The chemical problem at this site on CooF, a bacterial 4Fe-4S iron-sulfur binding protein, was one of mixed surfaces. Helices bearing nonpolar side chains lay beside loops and strands with basic side chains and open backbone groups, so a binder had to cover the former without stranding the latter away from water.

Target sequence: MKQVIVNPEKCVGCMQCMLACAVAHSRSESLFAAVQETPKPRARVHVGAGMFNQGFPNRCRHCDPAPCQLACLTGAIFRDAATHTVFVNPDRCINCASCAMACPYGVLRFHEHAAAPPGKTVAVKCDNCDARVARGQIPACVEVCKTGALVYDEITHAMNEKTRQVARTMSADAAAQGLPDTVALYNTLKQAAVKAGAAIRR

Starting minibinder, 76 residues: QSLEMMIAMFEMFEDDPEAMREIRENFAEDRREIRELLGGLSKEEFAEALREEGVDEQYGASEEELREFVDFIFAN

Structure prediction before any mutation:
């Protein structure tokens, strides 16, 4: 099952993902037409500012179990069985904010949007760009990300690649006559413990 | 191009105070660089320079929207 995966070390804070997200969830799906819409579309990903102009594209993680769903008083929040995406049904939302209080990641917002009843403020969050994916496209935030800070992949595959990268780094250091600092520190502490134990027995 | 991105972000999100705060924080260094390049130009002088370049017509911005963008650049 594919999802949007964040590699925060690659984010440069350019915020193109916010803009593309807003456009993708607009009625027109075109930047210049979207800015003329009423209400204007809003992003469902929010880039937090880090140090040295780095950012963190904060998006919904479609948790299982989902705290927002468990907190929802009307059953407006549900998990789609096919995609495992956690959705908000705007027709059932009563704008109580219980979902936002339960979410540990702060990804819920409350406003009008094109797919909700006119004039109604509802809970809004990332939907994995379900409509785009259904058309064979990738999530808009992934499509515009130039650095690979956002990728669309299976979590197991992405974590296996990260494990292989770490393993190559540590084995390359050994092959190049050097150990990574973490491994060298662990070995140093282990040797010190052995020496301390030997000294006590004397 | 950084300026073009900031203009697009402003136009899309100008009515979303939270998004505007995020934009200010993430573009803080870019805003500082622009202010330094302006070399003491006033807000009014910068707004006029943008009009001369046709930026307001390109994005369909009203005079109020243009002034709000200029205020964003000069905010601390």
């Amino acid at each position: 099952m594919k999802q949007v995966i964040v590699n925060p070390e690659k984010c440069v804070g350019c915020m193109q993902c916010m803009l593309a997200c807003a456009v993708a969830h607009s009625r027109s799906e075109s930047l210049f037409a979207a800015v003329q819409e009423t209400p204007k579309p809003r992003a469902r990903v929010h880039v937090g500012a880090g140090m040295f102009n780095q950012g963190f594209p904060n998006r919904c993680r479609h948790c299982d179990p989902a705290p927002c769903q468990l907190a929802c008083l009307t059953g407006a929040i549900f998990r789609d069985a096919a995609t495992h995406t956690v959705f908000v049904n705007p027709d059932r939302c009563i704008n109580c904010a219980s979902c936002a209080m339960a979410c540990p990641y702060g990804v819920l917002r409350f406003h009008e949007h094109a797919a909700a009843p006119p004039g109604k403020t509802v809970a809004v969050k990332c939907d994995n760009c379900d409509a785009r994916v259904a058309r064979g496209q990738i999530p808009a935030c992934v499509e515009v990300c130039k650095t690979g800070a956002l990728v669309y992949d299976e979590i197991t595959h992405a974590m296996n690649e990260k494990t292989r990268q770490v393993a190559r780094t540590m084995s390359a250091d050994a092959a190049a006559q050097g150990l990574p600092d973490t491994v060298a520190l662990y070995n140093t502490l282990k040797q010190a413990a052995v020496k301390a134990g030997a000294a006590i027995r004397r | 191009q950084s300026l073009e991105m900031m203009i697009a972000m402003f136009e899309m999100f100008e009515d979303d105070p939270e998004a505007m705060r995020e934009i200010r924080e993430n573009f803080a260094e870019d805003r500082r660089e622009i202010r330094e390049l302006l070399g003491g130009l006033s807000k009014e002088e910068f707004a006029e320079a943008l009009r001369e370049e046709g930026v307001d017509e390109q994005y369909g911005a009203s005079e109020e929207e243009l002034r709000e963008f200029v205020d964003f650049i000069f905010a601390n």

All structures were predicted, and every outcome was computed from the modelled interfaces rather than measured. Each substitution was made on the running best and compared with it.

## Trial 1: I23M

Ile23, in binder helix 2, had no assignable contacts because the starting design could not be placed reliably on the target. With methionine, the modelled interface improved greatly, and I23M became the running best. Met23 packed against target Met15, perhaps because a flexible, unbranched chain fitted where isoleucine could not.

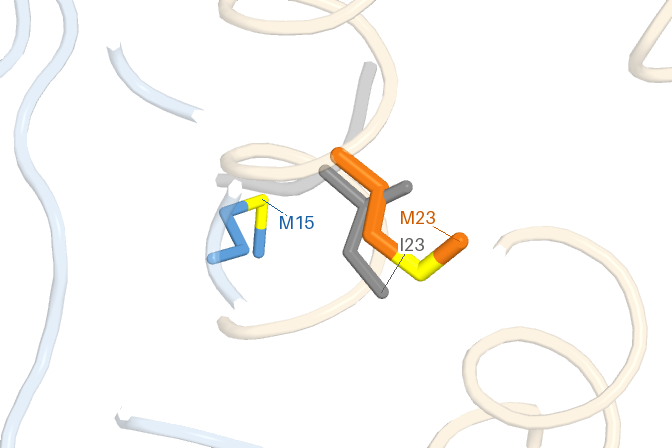
I23M beside target Met15, with the old side chain in gray, the new one in orange and the target in blue. Each close-up shows one of several predicted models, with close polar atoms joined by dashes; some don't hold up in repeat predictions, and the text doesn't count them.

## Trial 2: F27L

Phe27, a turn further along helix 2, rested on target Cys14 and Met15. Leucine was expected to reduce affinity sharply and was not kept. The binder no longer had a dependable pose, suggesting that this version of the interface could not spare the ring's packing.

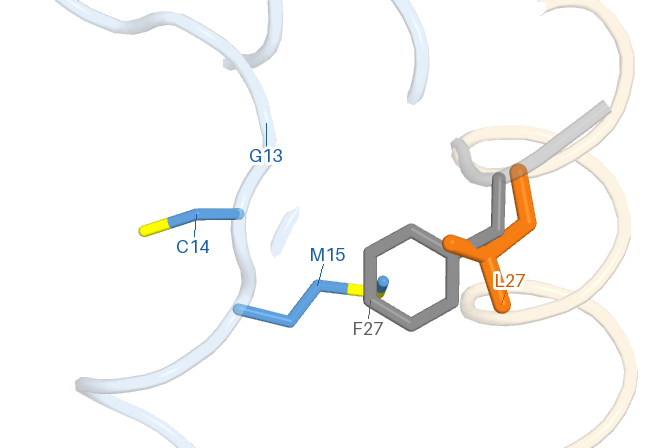
F27L with target Gly13, Cys14 and Met15.

## Trial 3: Q58L

Gln58, in binder helix 4, only grazed target Phe32. Leucine left the modelled interaction about as strong, so glutamine stayed. Leu58 also just brushed the ring, probably burying little extra surface. Elsewhere, binder Tyr59 reached target Leu31, while binder Gln1 lost its hydrogen bond to the target's Cys14 backbone.

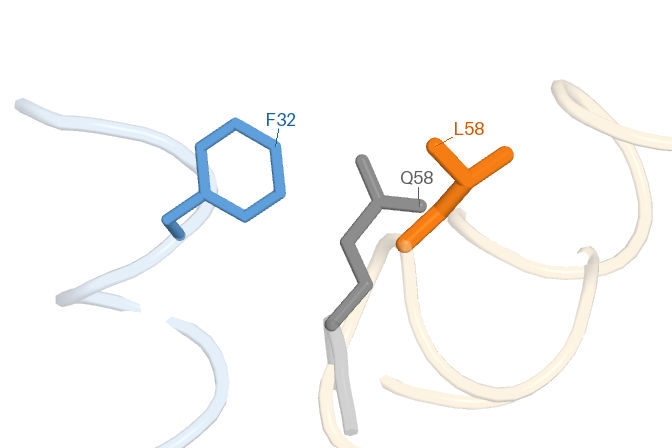
Q58L with target Phe32.

## Trial 4: E11F

Glu11, in binder helix 1, made a backbone hydrogen bond to target Lys40. The modelled interaction got much stronger with phenylalanine, making E11F/I23M the running best. The backbone bond persisted, and binder Tyr59 gained packing on target Val35. The ring had no steady target contact of its own, so it may have acted indirectly, by settling the binder's helices against the nonpolar patch.

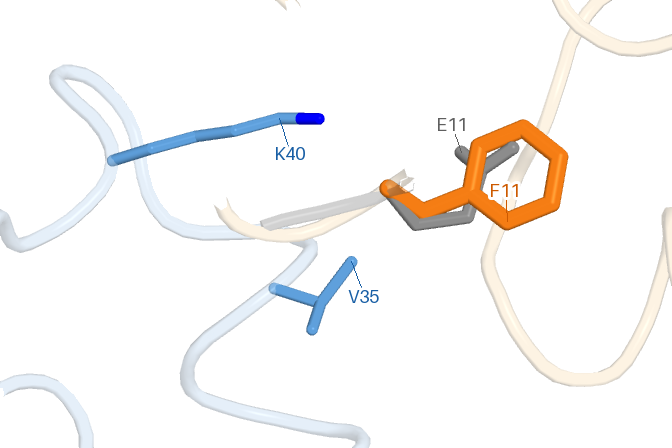
E11F with target Val35 and Lys40.

## Trial 5: Y59F

Tyr59, in binder helix 4, lay against target Phe32 and Val35. Removing its hydroxyl left the modelled interface essentially unchanged, and tyrosine was retained. Phe59 had the same partners, which suggested that the hydroxyl contributed little.

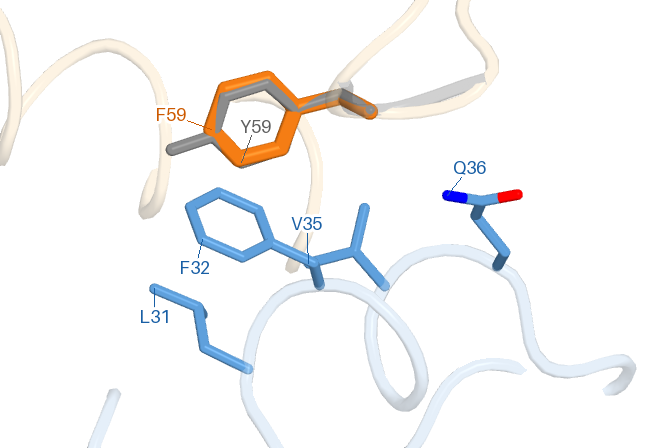
Y59F with target Leu31, Phe32, Val35 and Gln36.

## Trial 6: D16K

Asp16, in the loop before binder helix 2, packed against target Arg42. The modelled interface deteriorated severely with lysine, which was dropped. Lys16 still touched Arg42, but binder Glu22 lost its hydrogen bond and packing with target His46, and binder Asn26 came off target Met15. Repulsion between lysine and arginine plausibly disturbed the adjoining helix.

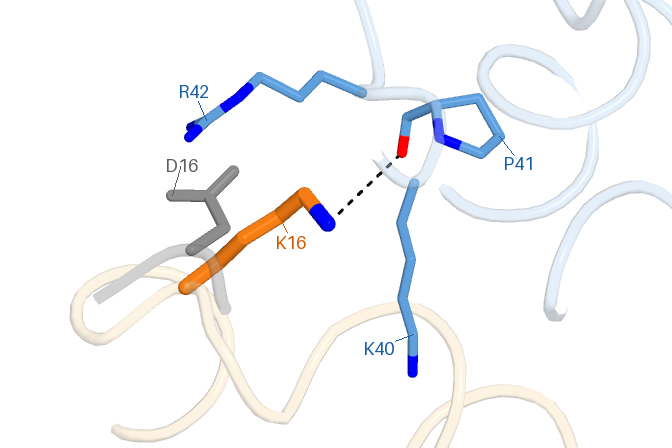
D16K with target Lys40, Pro41 and Arg42.

## Trial 7: Q58E

In the running best, binder Gln58 now leaned on target Phe32. Glutamate was expected to leave affinity about the same and was not adopted. Glu58 kept that packing and added a backbone hydrogen bond to target Gln36, an interaction that probably did not need the new charge.

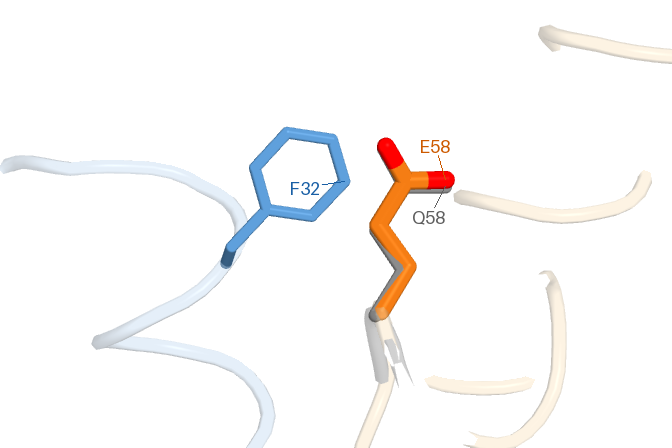
Q58E with target Phe32.

## Trial 8: E22I

Glu22, in binder helix 2, both touched and hydrogen-bonded to target His46. With isoleucine the modelled interaction held level, and glutamate stayed. Ile22 packed on target Met15 and Val47 instead. Binder Asn26 moved its hydrogen bond from the target backbone at Val47 to Gly13 and left Met15, while binder Asp16 left target Arg42. New nonpolar packing may have balanced these losses.

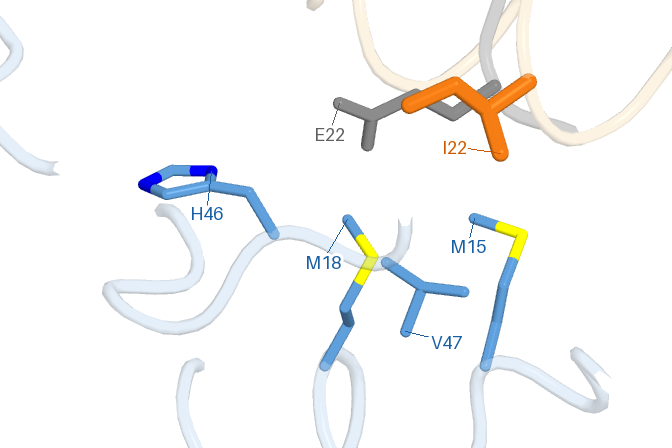
E22I with target Met15, Met18, His46 and Val47.

## Trial 9: E29L

Glu29, later in binder helix 2, had no lasting target partner. Leucine made no appreciable difference to the modelled interface and was set aside. Leu29 skimmed target Asn53. Binder Glu22 traded its His46 hydrogen bond for one to the target's Ala49 backbone, plus packing on Met15. Binder Met12 and Asp16 lost target Ala34 and Arg42, respectively, so gains and losses apparently cancelled.

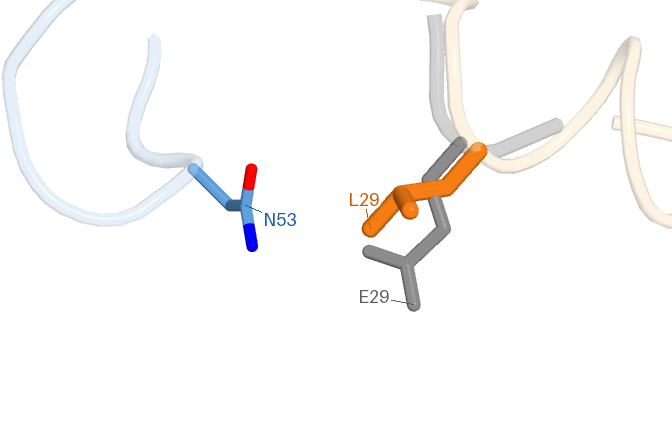
E29L with target Asn53.

## Trial 10: G60K

Gly60, in the loop after binder helix 4, made glancing contact with target Gln36. Predicted affinity hardly moved with lysine, and the running best stood. Lys60 packed against Gln36, to which binder Tyr59 gained a backbone hydrogen bond. These contacts may have been too exposed to water to add much.

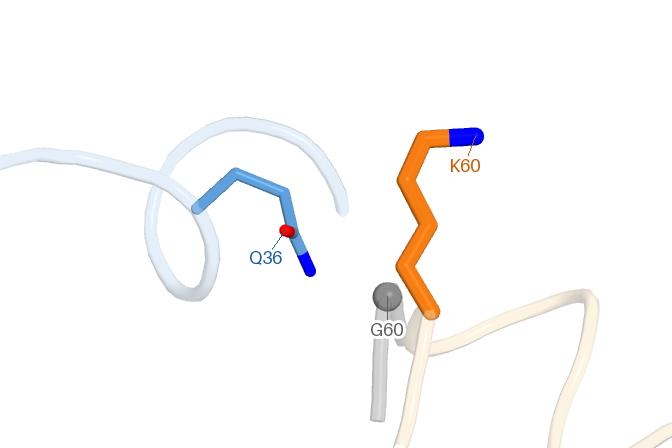
G60K with target Gln36.

## Trial 11: E29F

Binder Glu29, still without a steady partner, was replaced by phenylalanine. The modelled interaction was neither stronger nor weaker, so glutamate remained. The ring found no stable contact either, suggesting a position outside the interface. Binder Glu22 shifted from target His46 to Met15 and the Ala49 backbone, and binder Asn26 lost its hydrogen bond to target Val47.

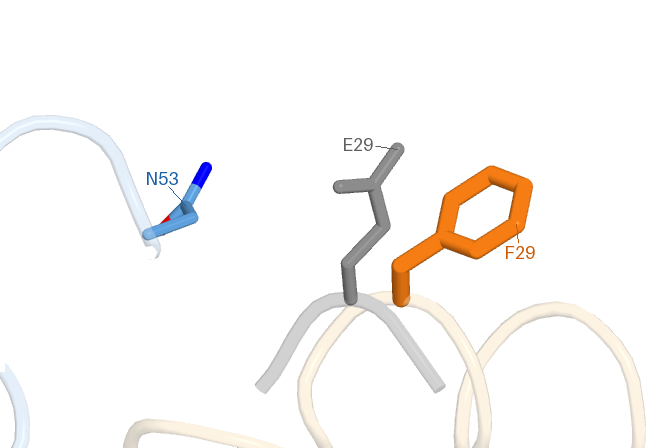
E29F with target Asn53.

## Trial 12: A8Y

Ala8, in binder helix 1, sat against target Leu31. Tyrosine was expected to reduce affinity and was rejected. Tyr8 still met Leu31, binder Gln1 gained a hydrogen bond to target Gln16, and binder Glu18 reached target His46. However, binder Gln58 and Tyr59 both lost target Phe32, as though the bulky ring had wedged helix 4 away.

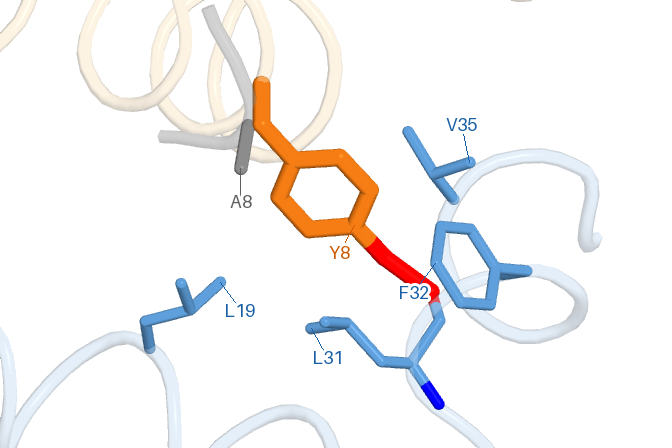
A8Y with target Leu19, Leu31, Phe32 and Val35.

## Trial 13: M12L

Met12, in binder helix 1, nestled among target Leu19, Ala22, Ala34, Val35 and Pro41. The modelled interface was comparable with leucine, and methionine was kept. Leu12 held all those partners except Ala22, so a similarly sized nonpolar chain seemed sufficient for this pocket.

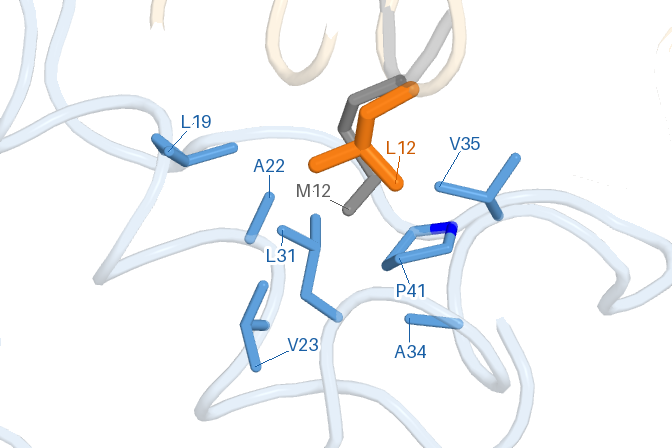
M12L with target Leu19, Ala22, Val23, Leu31, Ala34, Val35 and Pro41.

## Trial 14: Q1T

Gln1, at the binder's amino terminus, touched target Cys14. Threonine had no clear effect on expected affinity and was not carried forward. Thr1 made no persistent contact, implying that the interaction at this probably mobile end was dispensable.

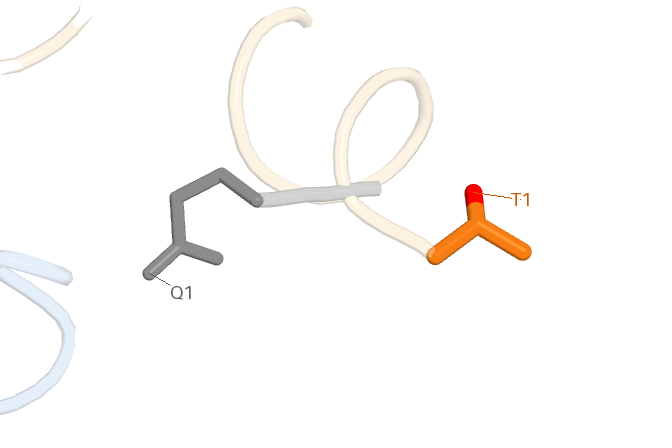
Q1T, with the old binder laid onto the new pose and no target residue near enough to draw.

## Trial 15: Y59I

Binder Tyr59, which covered target Phe32 and Val35, was changed to isoleucine. The modelled interaction got weaker, and tyrosine stayed. Ile59 touched the same residues, so the contacts alone did not explain the loss. Since phenylalanine had been tolerated, a flat ring probably matched this surface better than a short, branched chain.

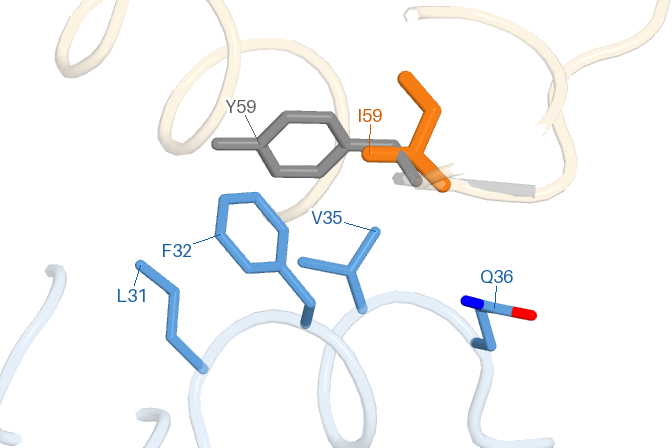
Y59I with target Leu31, Phe32, Val35 and Gln36.

## Trial 16: F27L

Binder Phe27, still on target Cys14 and Met15, was again replaced by leucine. The modelled interface improved, and the substitution joined the running best. Leu27 kept those partners, binder Asp15 gained a salt bridge to target Lys40, and binder Asn26 gained packing on target Gly13, while binder Met9 left target Gln16.

Only E11F distinguished this background from that of trial 2. With Phe11 perhaps steadying the pose, the smaller side chain may have allowed a closer fit, where earlier it had removed needed support.

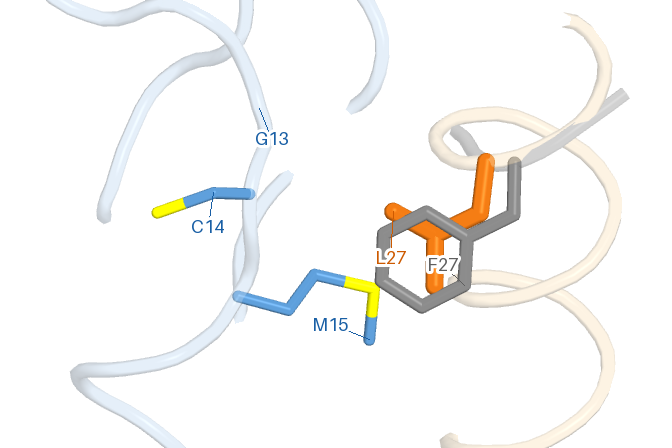
F27L in the Phe11 background, with target Gly13, Cys14 and Met15.

## Trial 17: N26W

Asn26, in binder helix 2, fitted against target Gly13, Met15 and Ala49 and hydrogen-bonded to the Val47 backbone. With tryptophan the modelled interface deteriorated, so asparagine was retained. Trp26 spread over target Gly13, Gly48, Ala49, Asn53, Gln54 and Gly55 but gave up Met15 and the hydrogen bond. Binder Asp16 and Glu18 lost their packing on target Arg42 and Arg109, respectively, and binder Glu22 lost its bond to target His46. The large ring likely displaced helix 2.

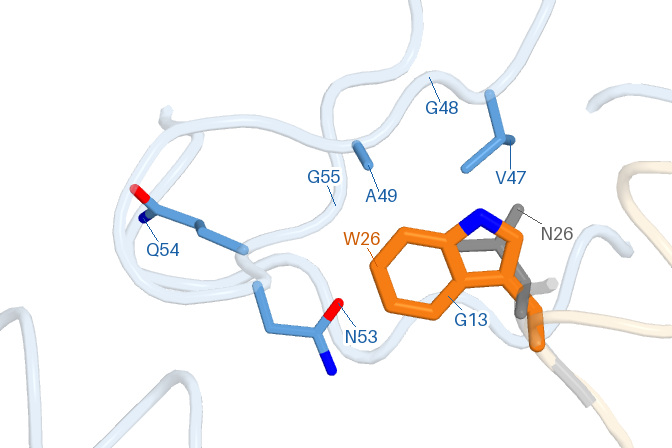
N26W with target Gly13, Val47, Gly48, Ala49, Asn53, Gln54 and Gly55.

## The overall best

The best design was E11F/I23M/F27L, which had a confidently modelled interface and was predicted to bind far more strongly than the start.

Final sequence: QSLEMMIAMFFMFEDDPEAMREMRENLAEDRREIRELLGGLSKEEFAEALREEGVDEQYGASEEELREFVDFIFAN

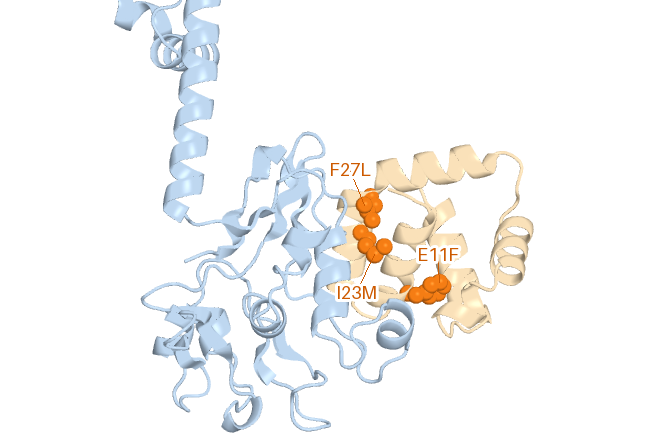
The whole final complex, with the target pale blue, the binder pale orange and side chains differing from the start as orange spheres.

## What this target wanted from a binder

The predictions favored closely fitted nonpolar side chains over the target's helices. Binder Ala8 suited target Leu31, methionine or leucine at binder position 12 filled the pocket by Leu19, Val35 and Pro41, and binder Phe13, never varied, covered Met18, Leu19, Ala22 and Ala43. Binder position 59 did best with an aromatic ring against target Phe32 and Val35. Around target Met15, the preferred binder residues were Met23, a compact hydrogen-bonding Asn26 and Leu27, the last only alongside Phe11, itself strongly favored over glutamate.

Acidic binder residues lined the basic edge: Glu14 and Asp15 at target Lys40, Asp16 at Arg42, and Glu18 at Arg109, although only Asp16 was tested. The substitutions tried at binder positions 1, 22, 29, 58 and 60 mattered little. The predictions argued against lysine at 16, bulky rings at 8 or 26, and isoleucine at 23 or 59.